# Side-chain preferences of a nanobody against a bacterial STAS domain

The starting design is a 126-residue nanobody that sits against the helices of a bacterial STAS domain-containing protein, mainly through its CDR3 loop. All structures and binding effects described here are computed, and none is measured.

Target sequence: MSTESIPVTVNGKVAIVTAPSYVNEKSAEAISEECSGLITDGVSLILIDMKECRMVNSVGVAIIIEIIEVLDEQGGSLGFCSLSETIAKTFQIMGLKELAGMYSDQEEALAALAAA

Starting nanobody: QVQLVESGGGLVQAGGSLRLSCAVSGRTSSTYAMGWFRQAPGKEREFVATIRWSDGSTLYADSVKGRFTISRDTAKNMVFLQMNSLKIEDTALYYCAVDVFRSSSLSTSPRRYAYWGQGTQVTVSS

Numbering runs sequentially along each chain, without an antibody scheme. In CDR3, V100 and F101 lie against target V70, with F101 also reaching target I67, while R102, R111 and R112 meet the acidic target residues E66, E34 and E33, respectively. CDR1 contacts target E73. Each variant is made from the best design so far, called the parent, and mutations are always in the nanobody.

## 1. Positions 30, 103 and 114

The first variant changes S to R at position 30 in CDR1, and S to T at position 103 and A to L at position 114 in CDR3. S30 has no stable contact, S103 grazes target E29, and the backbone of A114 hydrogen-bonds to target S36.

The combination is predicted to be advantageous and becomes the parent. R30 forms salt bridges with target E69 and E73, T103 rests on target S32 and E33, and L114 packs against target T40 and Q74. Added charge pairing and packing could both help, but no single mutation can be credited.

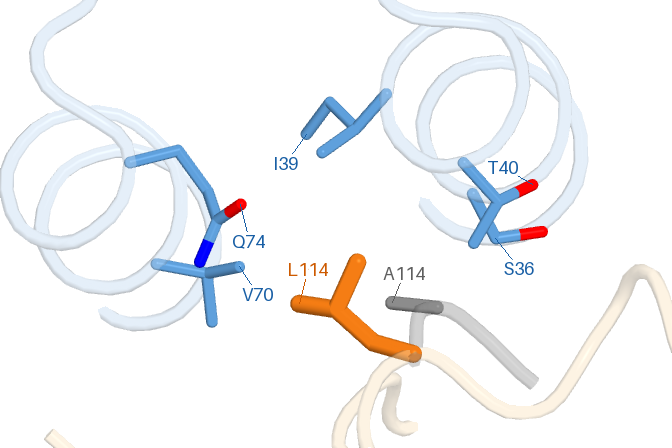
A to L at position 114 near target S36, T40 and Q74, with the old side chain in gray, the new one in orange and target residues in blue. Here and below, any dashes link polar atoms that lie close in one sampled model; a bond that most other predictions lack is treated as absent in the text.

## 2. Position 115

Y to F at position 115 removes a CDR3 hydroxyl from a residue that hydrogen-bonds to target E73 and Q74.

This is expected to reduce affinity, and the parent is kept. F115 only brushes Q74, which suggests that the ring alone cannot make up for the lost hydrogen bonds.

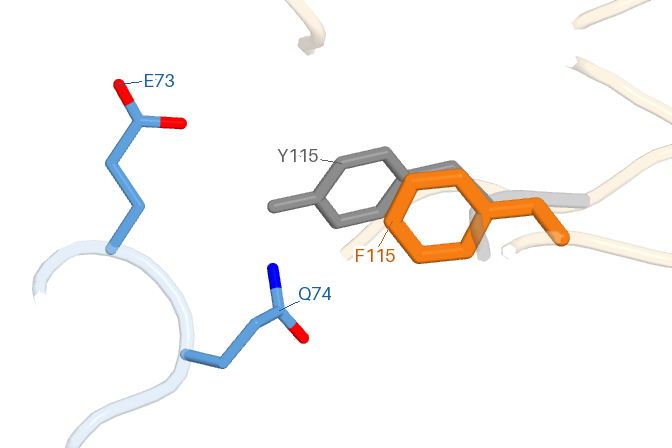
Y to F at position 115, beside target E73 and Q74.

## 3. Position 100

V to M at position 100 lengthens a CDR3 side chain that packs against target V70.

The variant scores below the parent and is set aside. M100 makes only marginal contact with V70, so a long, flexible chain seems to fit here less well than compact valine.

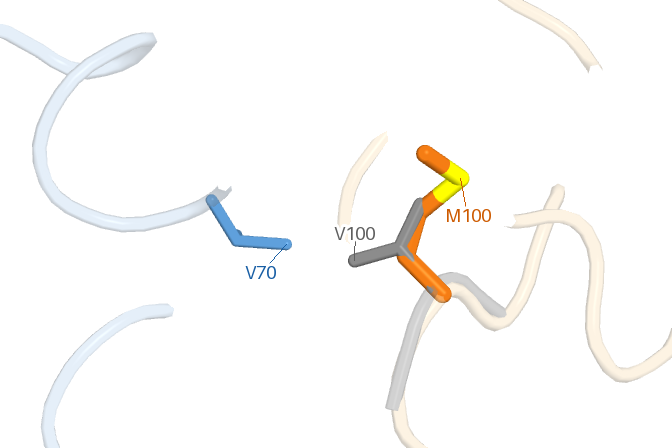
V to M at position 100, with target V70.

## 4. Position 100

The same valine, resting on target V70, is now changed from V to P at position 100.

Binding is predicted to be worse, and valine stays. P100 still packs on V70, so the contacts do not explain the loss. Proline restricts the backbone and lacks an amide hydrogen, either of which might disturb the loop.

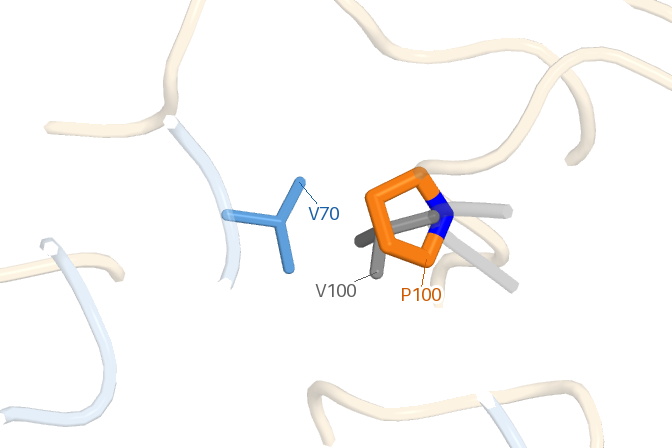
V to P at position 100, next to target V70.

## 5. Position 101

F to L at position 101 replaces a CDR3 ring that lies against target S36, I39 and V70.

The mutation is expected to enhance affinity and is carried forward. L101 packs on target E66 and I67, and nanobody Y32 and the R102 backbone gain hydrogen bonds to E66, although R102 loses its bonds to target E25 and S32. The smaller hydrophobic side chain may let the loop settle closer to the helix bearing E66.

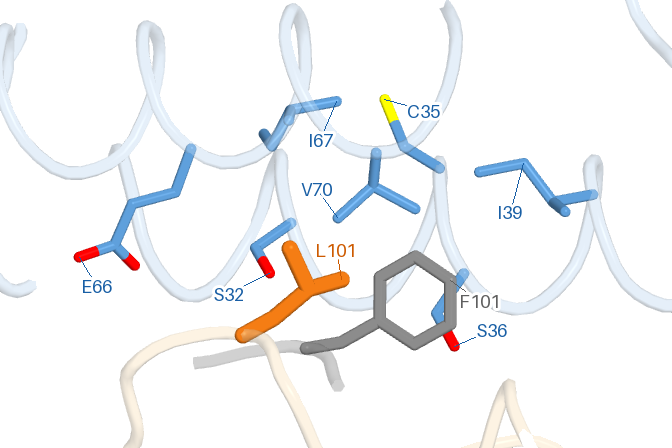
F to L at position 101, among target S36, I39, E66, I67 and V70.

## 6. Position 112

R to N at position 112 shortens and neutralizes a CDR3 residue that forms a salt bridge with target E33 and hydrogen bonds with target S32 and S36.

The change is predicted to be strongly damaging and is not kept. N112 only skims target E33, S36, G37 and T40, and nanobody Y32 loses contact with target E66. In this parent, asparagine apparently cannot replace the reach and charge of arginine.

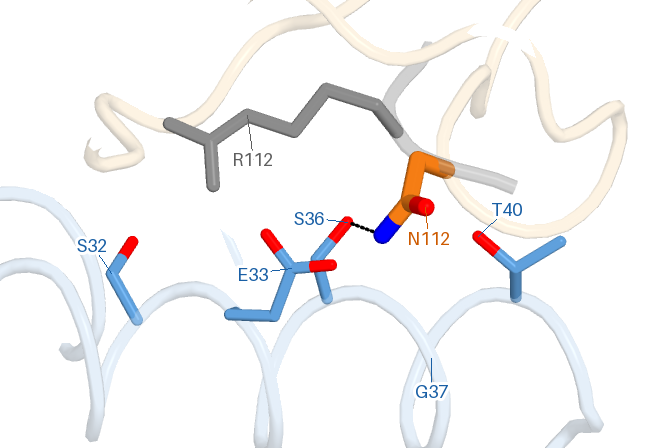
R to N at position 112, near target S32, E33 and S36.

## 7. Positions 102 and 104

Two CDR3 mutations come together: R to W at position 102 and S to P at position 104. R102 packs on target I63 and forms a salt bridge with target E66, while S104 hydrogen-bonds to target E29.

The variant scores far below the parent and is dropped. It has no reliable modelled pose. Lost charge, added bulk and a stiffened backbone are all plausible causes, and they cannot be separated.

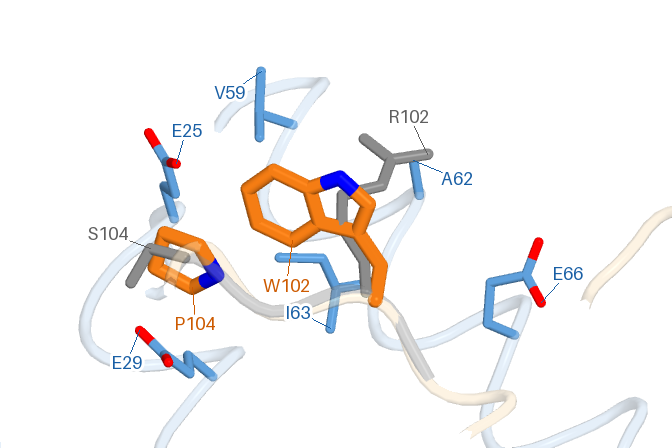
R to W at position 102 and S to P at position 104, with target E25, E29, I63 and E66.

## 8. Positions 99 and 112

D to A at position 99 in CDR3 is combined with R to N at position 112. D99 has no stable target contact, whereas R112 still bonds to target S32, E33 and S36.

Together they are predicted to bind better, giving a new parent. A99 stays clear of the target and N112 touches it only lightly, while nanobody L101 gains packing on target S36 and R102 on target E29.

Since this variant differs from variant 6 only at position 99, alanine there accounts for the reversal, at least alongside N112. Removing a negative charge may ease the approach to an acidic surface or change the loop's shape.

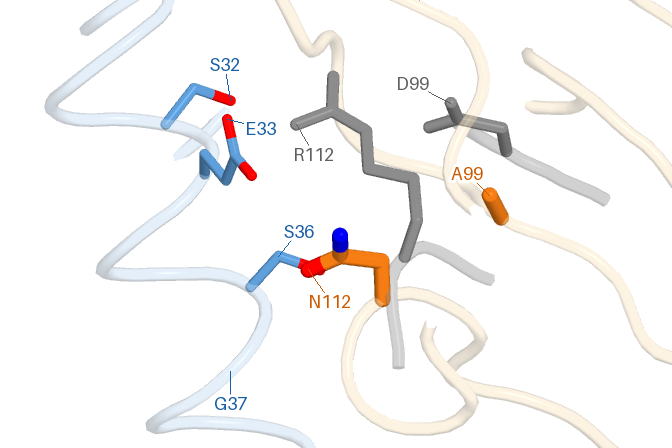
R to N at position 112 and D to A at position 99, with target S32, E33, S36 and G37.

## 9. Positions 31 and 105

This variant changes T to I at position 31 in CDR1 and S to G at position 105 in CDR3. Neither original residue holds a steady contact with the target.

It scores above the parent and takes its place. Neither new residue makes a steady contact either, but the backbone of nanobody S104 gains a hydrogen bond to target E33. Flexibility from the neighbouring glycine might permit this, though the two mutations are not tested apart.

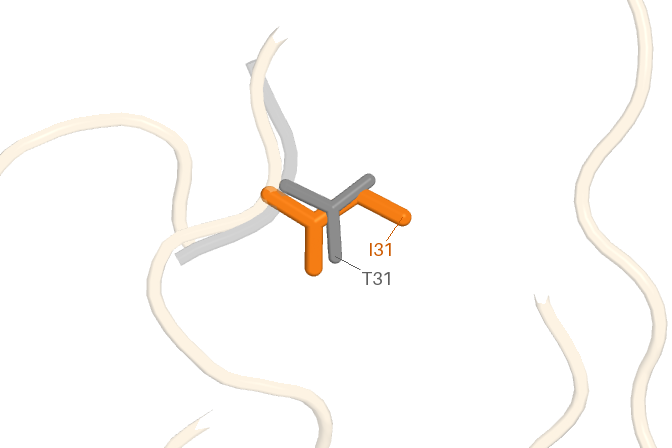
T to I at position 31, with no target residue close enough to be drawn.

## 10. Positions 111, 112 and 115

The mutations, all in CDR3, are R to T at position 111, N to A at position 112 and Y to S at position 115. In the current parent, R111 forms a salt bridge with target D41 and bonds to target G37 and T40. N112 hydrogen-bonds to target E33 and S36, and Y115 to target Q74.

A large loss of affinity is expected, so the parent stands. T111 offers only backbone bonds to target S36 and T40, A112 scarcely reaches S36, and S115 has no stable contact. Shortening all three side chains probably strips away too many polar interactions.

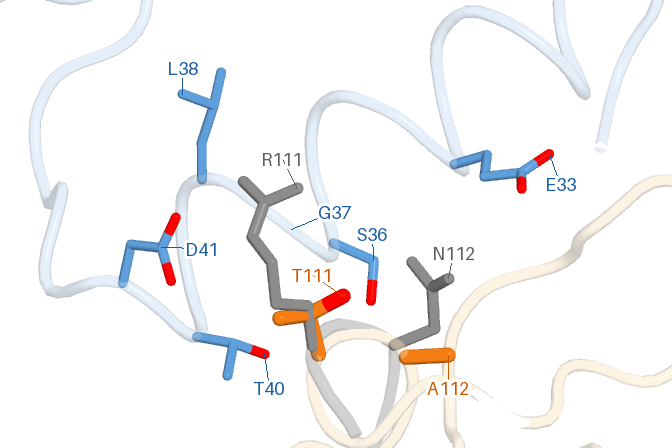
R to T at position 111 and N to A at position 112, beside target E33, S36, G37, T40 and D41.

## 11. Positions 101, 102 and 104

Here CDR3 receives L to I at position 101, R to G at position 102 and S to G at position 104. L101 packs on target S36, E66, I67 and V70. R102 now pairs with target E25 and E29, and the S104 backbone bonds to target E33.

The set is predicted to be severely damaging and is discarded. No dependable pose emerges. The salt bridges cannot form, and the added glycines may leave the loop too mobile.

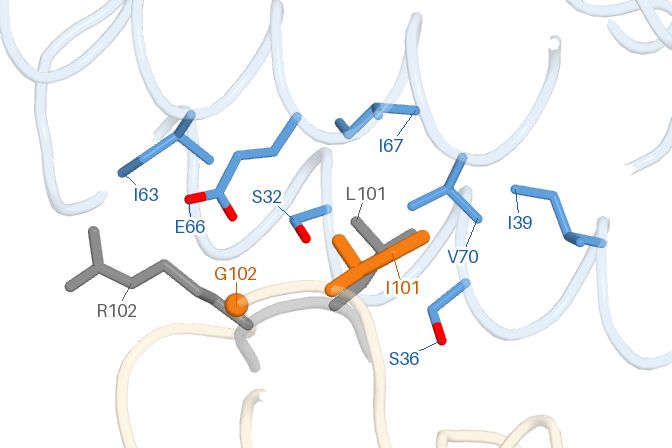
L to I at position 101 and R to G at position 102, near target S36, I63, E66, I67 and V70.

## 12. Position 114

L to W at position 114 enlarges a CDR3 residue that packs against target Q74.

The variant is predicted to bind much worse, and leucine is retained. W114 reaches target I39 and V70 as well as Q74, but nanobody L101 loses target E66, and R102 trades its salt bridge with target E25 for one with E66. The bulky ring may displace the rest of the loop, outweighing its own extra packing.

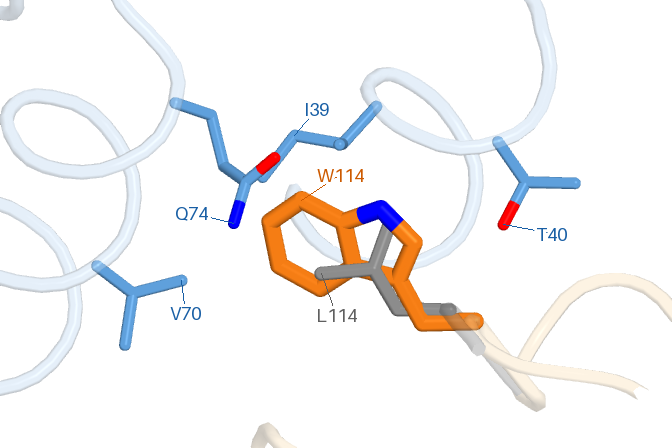
L to W at position 114, with target I39, T40, V70 and Q74.

## 13. Positions 101 and 103

L to P at position 101 accompanies T to K at position 103. L101 contacts target S36, E66, I67 and V70, and its CDR3 neighbour T103 rests on target E33.

This pair falls far below the parent in predicted binding and is not adopted. Its placement on the target is uncertain. Proline may distort the loop and sacrifice leucine's packing, but the lysine's effect remains unknown.

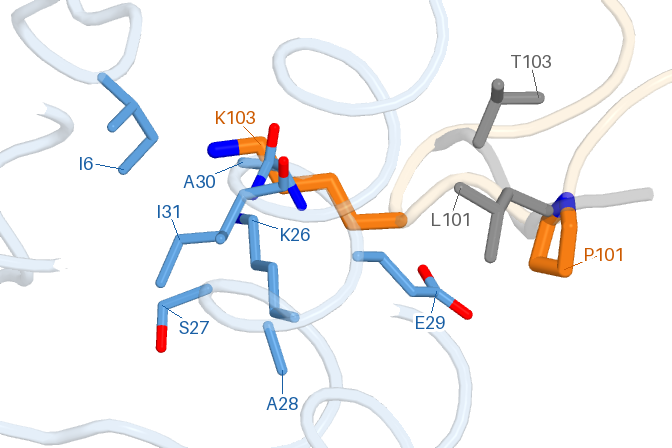
L to P at position 101 and T to K at position 103, laid onto the parent's pose near target residues K26 to I31.

## 14. Position 102

R to G at position 102 is now made alone. The arginine forms salt bridges with target E25 and E29, packs on target E29 and I63, and bonds through its backbone to target S32.

Affinity is expected to fall sharply, so arginine stays. G102 keeps only the backbone bond, and hydrogen bonds from nanobody S104 to target E33 and from N112 to target S36 also disappear. The long, positive side chain appears to anchor the surrounding loop.

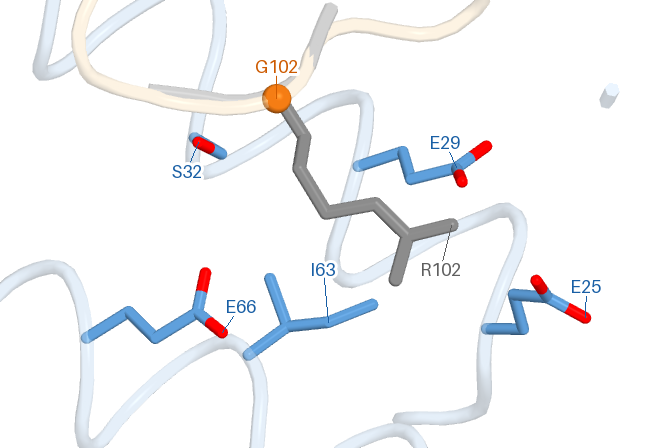
R to G at position 102, among target E25, E29, S32, I63 and E66.

## 15. Positions 102, 103 and 112

Three rings enter CDR3 through R to H at position 102, T to Y at position 103 and N to H at position 112. R102 pairs with target E25 and E29, T103 packs on target E33, and N112 hydrogen-bonds to E33 and target S36.

The variant scores far below the parent, which is kept. H102 contacts target S32, I63 and E66 but forms no salt bridge, while Y103 and H112 simply pack on E33. Shorter and mostly neutral, histidine is probably a poor substitute for arginine, although the other mutations may share the cost.

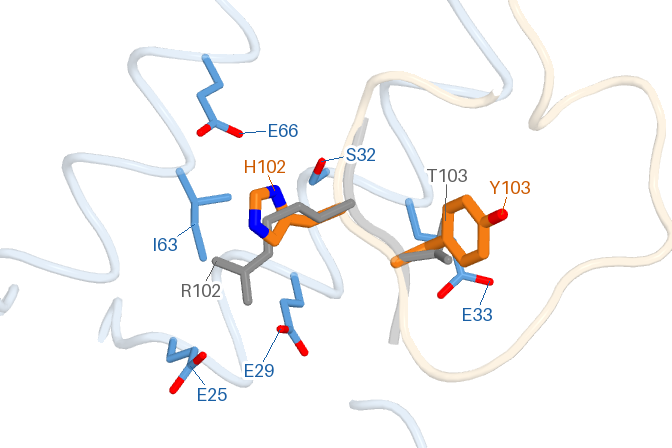
R to H at position 102 and T to Y at position 103, with target E25, E29, E33, I63 and E66.

## 16. Positions 113 and 114

Y to I at position 113 is paired with L to I at position 114, both in CDR3. Y113 grazes target T40, and L114 packs on target Q74.

Much worse binding is predicted, and neither mutation is kept. I113 touches the target only lightly and I114 packs on target I39 instead of Q74. Nanobody R30 loses target V70 and E73 while gaining E66. Adjacent side chains that branch close to the backbone may reshape the loop and shift the nanobody.

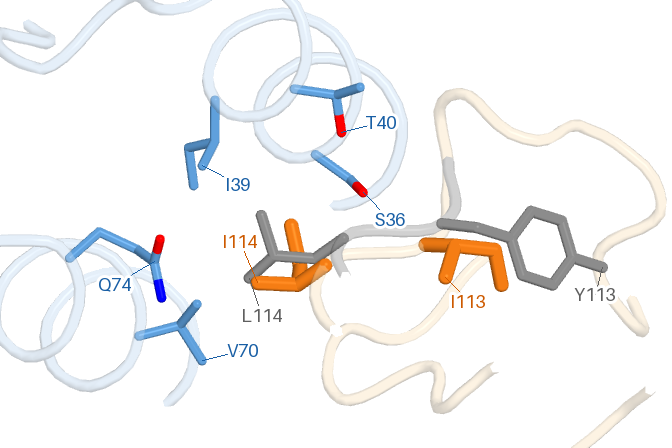
L to I at position 114 and Y to I at position 113, near target S36, I39, T40, V70 and Q74.

## The final design and the target's preferences

The best design is variant 9, which carries the mutations of variants 1, 5, 8 and 9. It is predicted to bind far better than the starting nanobody, and its interface is modelled with confidence.

Final nanobody: QVQLVESGGGLVQAGGSLRLSCAVSGRTSRIYAMGWFRQAPGKEREFVATIRWSDGSTLYADSVKGRFTISRDTAKNMVFLQMNSLKIEDTALYYCAVAVLRTSGLSTSPRNYLYWGQGTQVTVSS

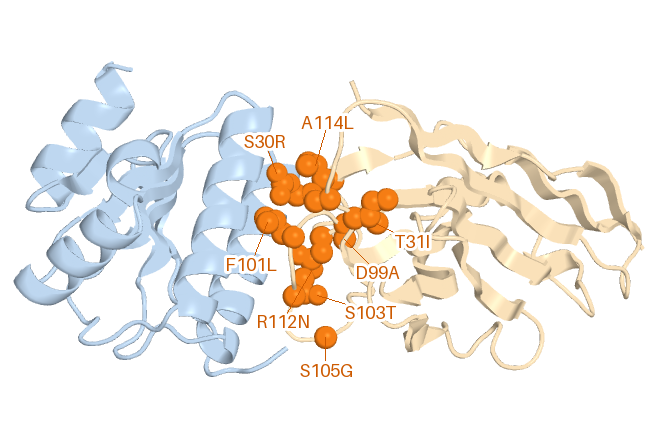
The final complex, with the target in pale blue, the nanobody in pale orange and side chains that differ from the start as orange spheres.

The predictions favor long, positive side chains facing the target's acidic residues: nanobody R102 at target E25 and E29, R30 at E69 and E73, and R111 at D41. The evidence is firmest for R102, the only one of these tested alone. They also favor modest aliphatic side chains, with nanobody V100 on target V70, L101 against S36, E66, I67 and V70, and L114 on Q74.

Polar contacts complete the modelled interface. Nanobody Y115 does better with its hydroxyl, which bonds to target Q74, and T103, S104 and N112 gather around target E33. N112 is favored only in company with A99, so residues without target contacts matter too.

The predictions argue against removing the arginine at nanobody position 102, placing methionine or proline at 100, or enlarging 114 to tryptophan. Every variant that puts proline or glycine within positions 100 to 104 fares worse, as do those that shorten 111, 112 and 115 together or place isoleucine at both 113 and 114.